# An antibody Fv against a DUF6970 protein

A phenylalanine flanked by glycine and threonine sits on a loop of the target, a DUF6970 domain-containing protein from Bacteroidota. The site also takes in a pair of adjacent cysteines and a proline-rich stretch.

Target sequence, possibly one domain of the protein: MQTLIKKFEAEKVQNPPRSIYSYTYKSKTVYYVTAPCCDFFTDLYDENCNLIGHPDGGFTGKGDMKMPDFEKEKSNEKLIWTDSRK

Starting Fv: VH: QVQLQQSGAELMKPGASVKISCKATGYTLTSHSMEWVKQRPGHGLEWIGEINPYRGTTHYNEKFKGKATFTADKSSNTAYMQLSSLTSEDSAVYYCARKVTEGGARWDYWGQGTSVTVSS VL: DIKMTQSPSSMYASLGERVTITCKASQDDGGWVNWFQQKPGKSPKTLIYRTDRLADGVPSRFSGSGSGQDYSLTISSLEYEDMGIYYCLQIDESSTTFGSGTKLEIK

Modelled complex:
């Protein structure tokens, strides 16, 4: 988790700022990273901070369609981090 | 408490241009795409297009390319649609609507509508 | 372009009746269908998104279903506040297309 936060803190700040949420998905902790808006994909990371897909976002909101069940199956939402930079 | 407040009714002459505003309150305009819709009596709803106000990119329904132009002003938190070369076919109520794409694409808030009447 | 054929164009129904409105897409594009309600003199309101998901604040008597080219909106027990015009909407990779609308009136 800290690895992912440090990566984003080294990148140019988004407007609106990035947020990271944790969820339980298929009995594992995953990390959901918000997009700046609109037709951008969101990112989903596994517990080892590996990018595993884009669960939603894009023009249709379908993301990359690698986890079409994410919205239905996710649980235990927690806000982990919001980029405080302006 | 998200609200989209559109500009007032417009009476226009043929050949003129009109600019409709859609002011967002309760959220930052650049966080969501803005949709534009036309409604004429007897014709239902037609999608005109959308603007991504974060990038400034636009997607237009082919029927409205050259007719409609979208812009957004971050400092006033307001989206705009300009209609050019007005004819009587442009007489309609026009709506803005906010699009959410997280958890599946949907439009969650609509403006109250702006009536445009083009005199013949 | 994808065409959304909505039926019926208008209908009358009694209070408490089960009502079904349909939309047929001209092709299966893997799209998701949204449903809107427009009451007289008001802006449209989202009822259903992603084909079968109820929007926040919408009564549970509304439901959506469908896949491929065939989609429906169902009101399990009609209430007189449900009178209005209903539209389906498909959002795909390149365009957004409304159905022609269904006017629902209570007899």
């Amino acid at each position: 988790m800290q690895t992912l936060i440090k990566k984003f803190e080294a990148e140019k700040v988004q407007n609106p700022p990035r947020s990271i949420y944790s969820y339980t998905y298929k009995s594992k902790t995953v990390y959901y990273v918000t997009a700046p808006c609109c037709d951008f994909f969101t990112d989903l990371y596994d517990e080892n901070c590996n990018l595993i897909g884009h669960p939603d976002g894009g023009f249709t909101g379908k993301g990359d369609m690698k986890m079409p069940d994410f919205e239905k199956e996710k649980s235990n939402e927690k806000l982990i981090w919001t980029d405080s930079r302006k | 408490q998200v609200q989209l407040q559109q500009s007032g009714a417009e009476l226009m002459k043929p050949g003129a241009s009109v600019k409709i505003s859609c002011k967002a309150t309760g959220y930052t305009l650049t966080s969501h795409s803005m949709e534009w819709v036309k409604q004429r009596p007897g014709h239902g709803l037609e999608w005109i297009g959308e603007i991504n106000p974060y990038r400034g990119t636009t997607h237009y329904n082919e029927k409205f390319k050259g007719k409609a132009t979208f812009t957004a002003d971050k400092s006033s938190n307001t989206a705009y649609m300009q209609l050019s070369s007005l004819t009587s076919e442009d007489s309609a109520v026009y709506y803005c609507a906010r699009k959410v794409t997280e958890g599946g694409a949907r439009w969650d808030y609509w403006g109250q509508g702006t009536s445009v009447t083009v005199s013949s | 372009d994808i065409k959304m054929t909505q039926s019926p164009s208008s209908m009358y129904a009694s209070l408490g009746e089960r009502v079904t409105i349909t939309c047929k897409a001209s092709q299966d594009d893997g799209g998701w269908v949204n449903w809107f309600q427009q009451k007289p003199g008001k802006s449209p309101k989202t009822l259903i998104y992603r084909t079968d998901r109820l929007a926040d604040g919408v009564p549970s008597r509304f439901s959506g279903s469908g896949s491929g080219q065939d989609y429906s909106l169902t009101i399990s027990s009609l209430e007189y506040e449900d009178m209005g015009i209903y539209y389906c909407l498909q959002i795909d990779e390149s365009s957004t297309t409304f159905g022609s609308g269904t006017k629902l009136e209570i007899k």

Nothing here is measured in a lab: the structures are computed, and so is every outcome. H: and L: mark the antibody's heavy and light chains, each numbered sequentially, and unprefixed residues are the target's. Each variant is built on and compared with the reference, the best design so far.

## L:Arg50 to Lys and L:Arg53 to Tyr

In CDR-L2, L:Arg50 hydrogen-bonds to the Pro68 backbone, while L:Arg53 grazes Glu71 and Lys72. The pair of changes is predicted to be harmless and is not kept. L:Lys50 rests against Glu71, and L:Tyr53 meets Glu71 and Lys72, bonding to the latter's backbone. These gains may only offset the lost bonds to Pro68 and Thr60.

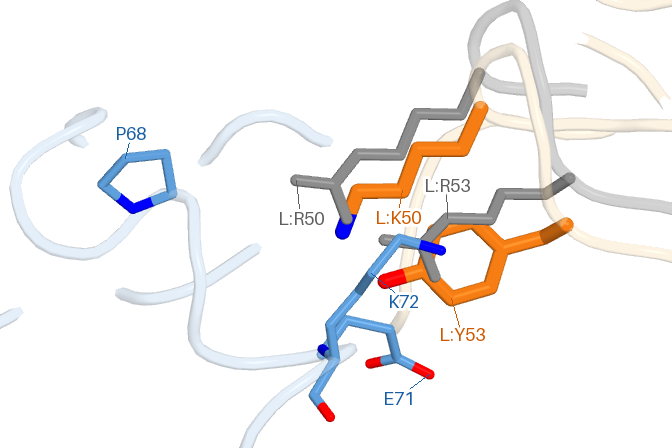
L:Arg50 to Lys and L:Arg53 to Tyr beside Pro68, Glu71 and Lys72, with old side chains gray, new ones orange and target residues blue. These views use one predicted model apiece and draw its polar contacts as dashes; a bond that most other predictions lack is treated as absent in the text.

## H:Arg55 to Ala and H:Lys99 to Leu

H:Arg55 in CDR-H2 lies against Phe40, and H:Lys99 in CDR-H3 hydrogen-bonds to the Phe59 backbone. The variant is a poorer predicted binder, with no reliable pose, and is dropped. Leucine's side chain cannot donate that bond, a plausible cost, though the alanine may contribute.

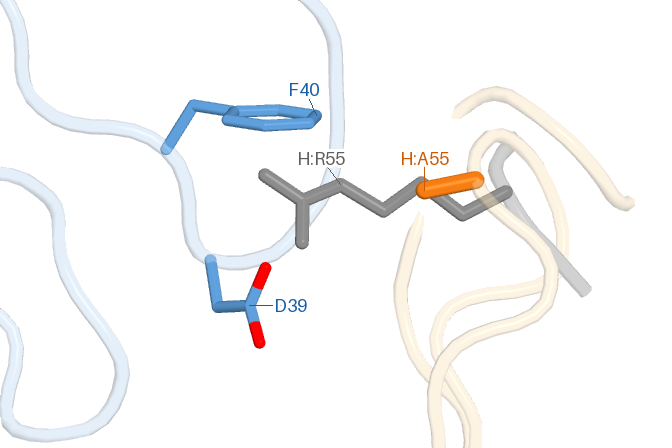
H:Arg55 to Ala near Asp39 and Phe40.

## H:Arg55 to Gln and H:Glu102 to Pro

H:Arg55 covers Phe40, while H:Glu102 in CDR-H3 brushes Tyr32, Thr34, Ala35, Thr42 and Asp56. Predicted binding is about level, so the reference stands. Glutamine still reaches Phe40, suggesting that arginine's charge is dispensable. H:Thr101 loses Gly57, and Asp39 trades its bond with H:Asn52 for a salt bridge with H:Lys99.

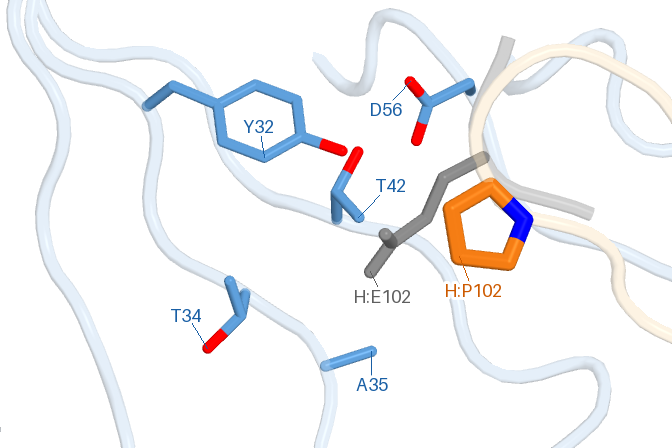
H:Glu102 to Pro among Tyr32, Thr34, Ala35, Thr42 and Asp56.

## H:Pro53 to Ser and H:Arg55 to Val

H:Pro53 has no steady target contact, unlike H:Arg55 on Phe40. Together the changes are predicted to weaken binding and are discarded. No convincing pose emerges. Proline restricts the backbone, so its removal may loosen CDR-H2, but valine's part cannot be separated out.

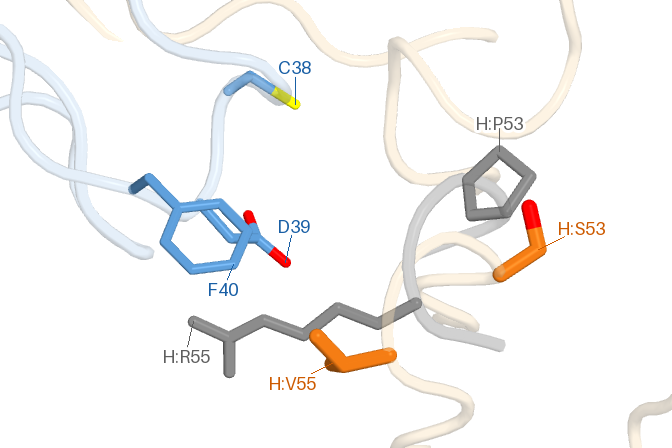
H:Pro53 to Ser and H:Arg55 to Val near Cys38, Asp39 and Phe40.

## H:Glu102 to Asn and L:Glu93 to His

H:Glu102 touches the target only lightly, and L:Glu93 in CDR-L3 leans on Thr60. Replacing both acids is predicted to be harmless, and the reference stays. Both new residues make only glancing contacts. L:Asp29 gains a salt bridge to Lys62 as bonds to Thr60 and Pro68 go. Neither glutamate appears essential.

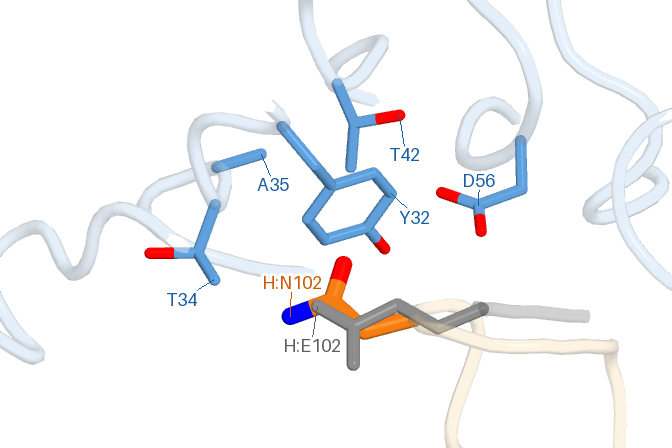
H:Glu102 to Asn among Tyr32, Thr34, Ala35, Thr42 and Asp56.

## H:Tyr54 to Phe, H:Arg55 to Ser and L:Ile91 to Val

H:Tyr54 spans Asn15, Pro36, Cys37 and Phe40, H:Arg55 shares Phe40, and L:Ile91 sits against Phe59 and Thr60. The prediction hardly moves, and nothing is carried forward. H:Phe54 keeps only Cys37, H:Ser55 loses steady contact, and L:Val91 holds the same partners. Covering Phe40 seems optional, though new bonds to Cys38 and Lys62 may compensate.

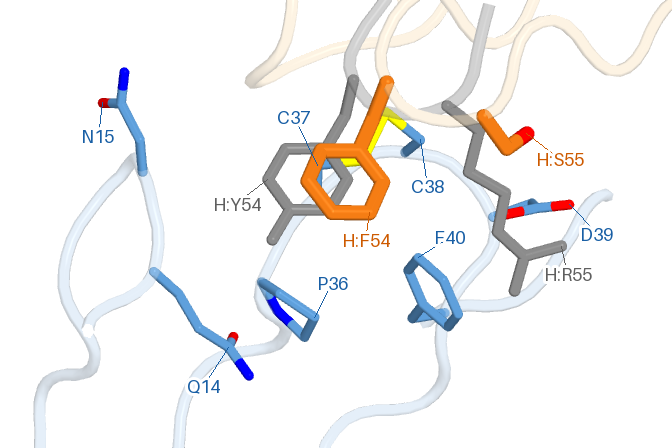
H:Tyr54 to Phe and H:Arg55 to Ser near Asn15, Pro36, Cys37 and Phe40.

## H:Lys99 to Trp and L:Gly30 to Trp

H:Lys99 bonds to the Phe59 backbone, and the backbone of L:Gly30 in CDR-L1 bonds to Lys62. This variant is predicted to be harmful and is set aside. It has no dependable pose. Either bulky ring could crowd the target's Phe59 to Lys62 loop, and the lysine's amine is lost again.

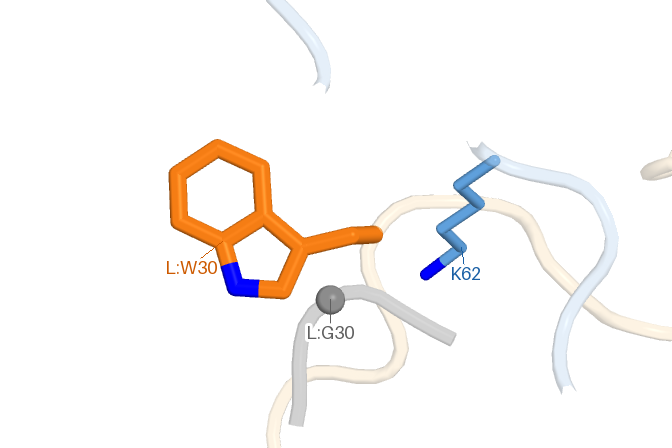
L:Gly30 to Trp beside Lys62, laid onto the reference's pose.

## H:Thr101 to Arg and L:Arg50 to Asn

H:Thr101 nestles against Gly57 and Gly61 and bonds to the backbones of Cys38 and Gly57. L:Arg50 reaches Pro68. The result is a poorer predicted binder, so the reference is unchanged. The pose is uncertain, but arginine may be too long for threonine's snug space, and the shorter L:Asn50 could also matter.

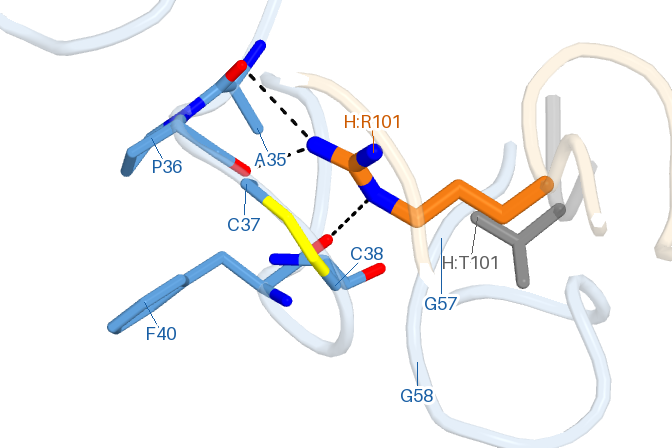
H:Thr101 to Arg near Cys37, Cys38, Gly57 and Gly58.

## H:Ser31 to Tyr

H:Ser31 in CDR-H1 contacts Pro16. This single change is predicted to strengthen binding greatly, and the variant becomes the reference. Tyrosine spreads across Asn15, Pro16 and Pro17. Aromatic rings stack well on prolines, which probably explains much of the gain. The H:Thr30 backbone now bonds to Asn15 and H:Lys99 pairs with Asp39, while H:Tyr54 leaves Pro36 and Phe40.

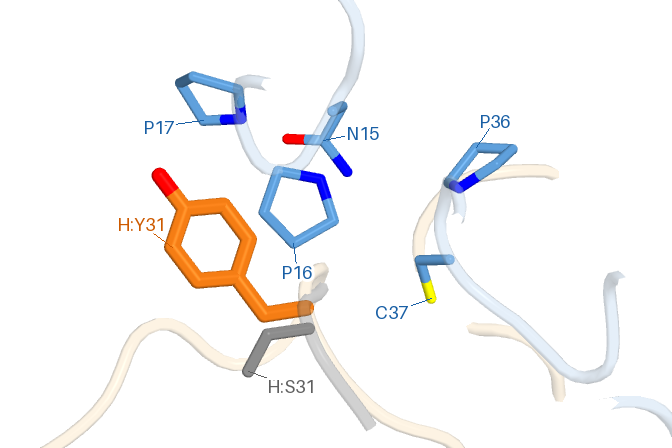
H:Ser31 to Tyr beside Asn15, Pro16 and Pro17.

## H:Tyr54 to Leu and L:Glu93 to Asn

H:Tyr54 now rests on Asn15 and Cys37, and L:Glu93 skims Phe59 and Thr60. The changes are predicted to weaken binding and are not kept. Both replacements retain the same partners, so the contacts do not explain the loss. Since the earlier phenylalanine was tolerated, a flat ring may suit H:54 best.

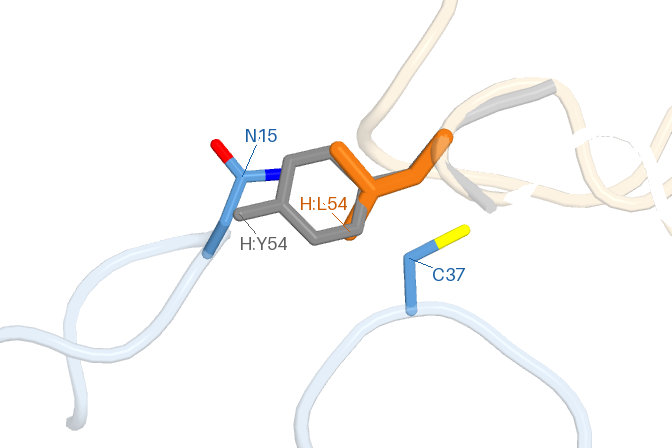
H:Tyr54 to Leu beside Asn15 and Cys37.

## H:His32 to Tyr, H:Ala105 to Leu and L:Ser94 to Glu

H:His32 grazes Cys37 and Cys38, H:Ala105 in CDR-H3 touches Thr60, and L:Ser94 has no steady partner. The combination is predicted to be helpful, and all three changes enter the reference. H:Leu105 covers Thr60 and Gly61, and H:Thr101 also settles onto Gly61, while H:Tyr32 and L:Glu94 add no contacts. Glycine leaves backbone exposed for a larger nonpolar neighbor to cover, although no variant isolates the leucine.

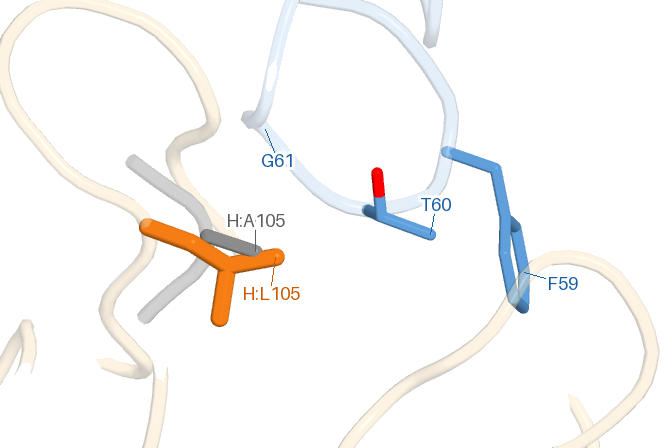
H:Ala105 to Leu beside Phe59, Thr60 and Gly61.

## H:Pro53 to Ser, L:Arg53 to Gly and L:Ser95 to Pro

All three old residues make faint contacts: H:Pro53 with the cysteines, L:Arg53 with Glu71 and Lys72, and L:Ser95 with Phe59. The variant is a far poorer predicted binder, lacks a credible pose, and is dropped. Each change alters backbone freedom, so disturbed loop shapes are a reasonable guess.

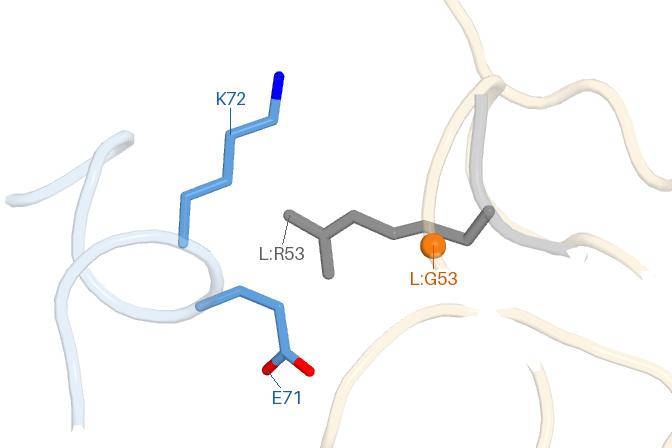
L:Arg53 to Gly near Glu71 and Lys72.

## H:Asn52 to Asp and L:Thr96 to Gly

H:Asn52 in CDR-H2 lies against Cys38, and L:Thr96 in CDR-L3 brushes Phe59. These changes are predicted to strengthen binding, and both join the reference. H:Asp52 stays on Cys38, H:Ser33 now touches it too, and L:Gly96 has no steady contact. Such small shifts do not clearly explain the gain.

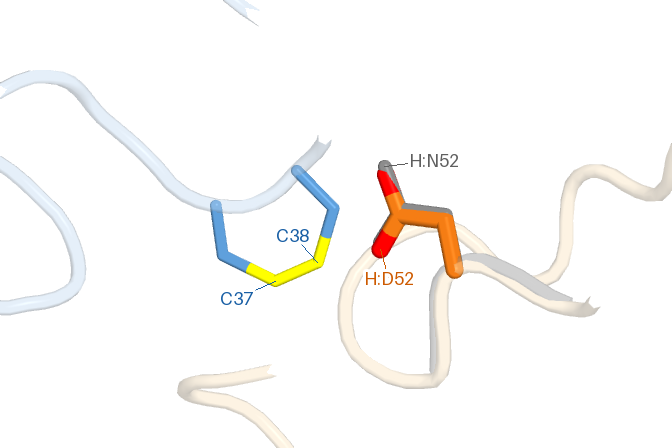
H:Asn52 to Asp beside Cys37 and Cys38.

## H:Ser33 to Gly

H:Ser33 in CDR-H1 sits against Cys38. Removing its side chain is predicted to be harmless, and serine is retained. Glycine only skims the cysteines, but H:Asp52 gains a bond to the Cys38 backbone, perhaps making up the difference.

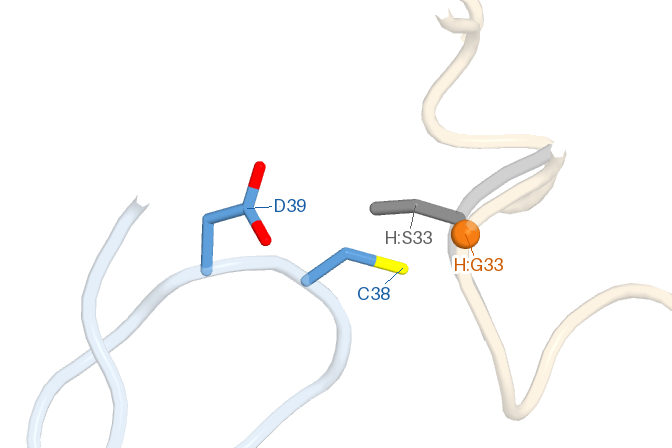
H:Ser33 to Gly near Cys38 and Asp39.

## H:Ser33 to Arg

The same serine on Cys38 now gives way to a long, positive side chain. The change is predicted to be very harmful and is discarded. Arginine keeps Cys38 and forms a salt bridge with Asp39, but H:Lys99 loses its own bridge there and H:Trp47 comes off Phe59. The new charge pair apparently displaces more useful contacts.

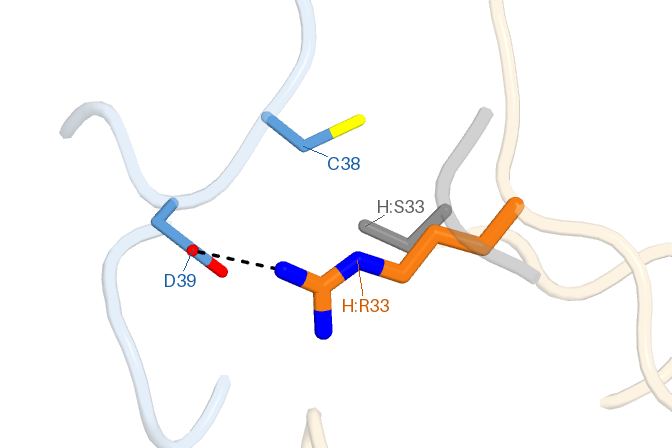
H:Ser33 to Arg near Cys38 and Asp39.

## H:Lys99 to Arg, H:Gly103 to Arg and L:Arg50 to Lys

H:Lys99 holds Asp39 and the Phe59 backbone, the H:Gly103 backbone bonds to Asp56, and L:Arg50 rests on Glu71. The set is predicted to weaken binding sharply and is not kept. H:Arg99 preserves lysine's bonds, and L:Lys50 pairs with Glu71 but nears the like-charged Lys74. H:Arg103 leaves Asp56 for Tyr21, Tyr32 and Glu77. Meanwhile, packing on Gly57, Thr60 and Gly61 thins, suggesting that the added bulk pulls CDR-H3 from its seat.

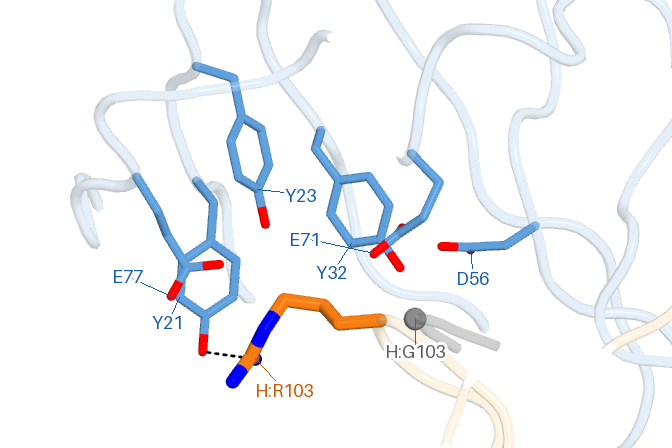
H:Gly103 to Arg among Tyr21, Tyr32, Asp56 and Glu77.

## The resulting design

The best design carries H:Tyr31, H:Tyr32, H:Asp52, H:Leu105, L:Glu94 and L:Gly96. It is a far better predicted binder than the start, with a confidently modelled interface.

Final Fv: VH: QVQLQQSGAELMKPGASVKISCKATGYTLTYYSMEWVKQRPGHGLEWIGEIDPYRGTTHYNEKFKGKATFTADKSSNTAYMQLSSLTSEDSAVYYCARKVTEGGLRWDYWGQGTSVTVSS VL: DIKMTQSPSSMYASLGERVTITCKASQDDGGWVNWFQQKPGKSPKTLIYRTDRLADGVPSRFSGSGSGQDYSLTISSLEYEDMGIYYCLQIDEESGTFGSGTKLEIK

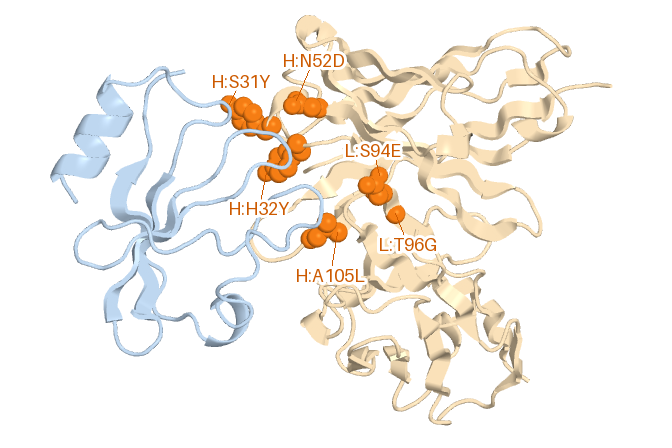
The whole final complex, with the target pale blue, the binder pale orange and side chains that differ from the start as orange spheres.

## What this target wants

The predictions favor close, largely nonpolar cover of the Gly57 to Lys62 loop. H:Trp47, H:Glu50, H:His59 and L:Ile91 surround Phe59, while H:Thr101, H:Leu105 and L:Trp32 cover the neighboring residues. Lysine at H:99 suits both Asp39 and the Phe59 backbone.

The clearest predicted gain comes from tyrosine at H:31, against Asn15 and Pro16. Beside the cysteines, the predictions favor a small residue at H:33 and, less certainly, aspartate at H:52 and an aromatic ring at H:54. H:55 and H:102 accept some variety.

Avoid arginine at H:33. Be wary of bulk at H:101, H:103 and L:30 and of replacing H:Pro53 or H:Lys99, though that evidence comes from combined changes. Extra salt bridges are not expected to pay when they disturb the central packing.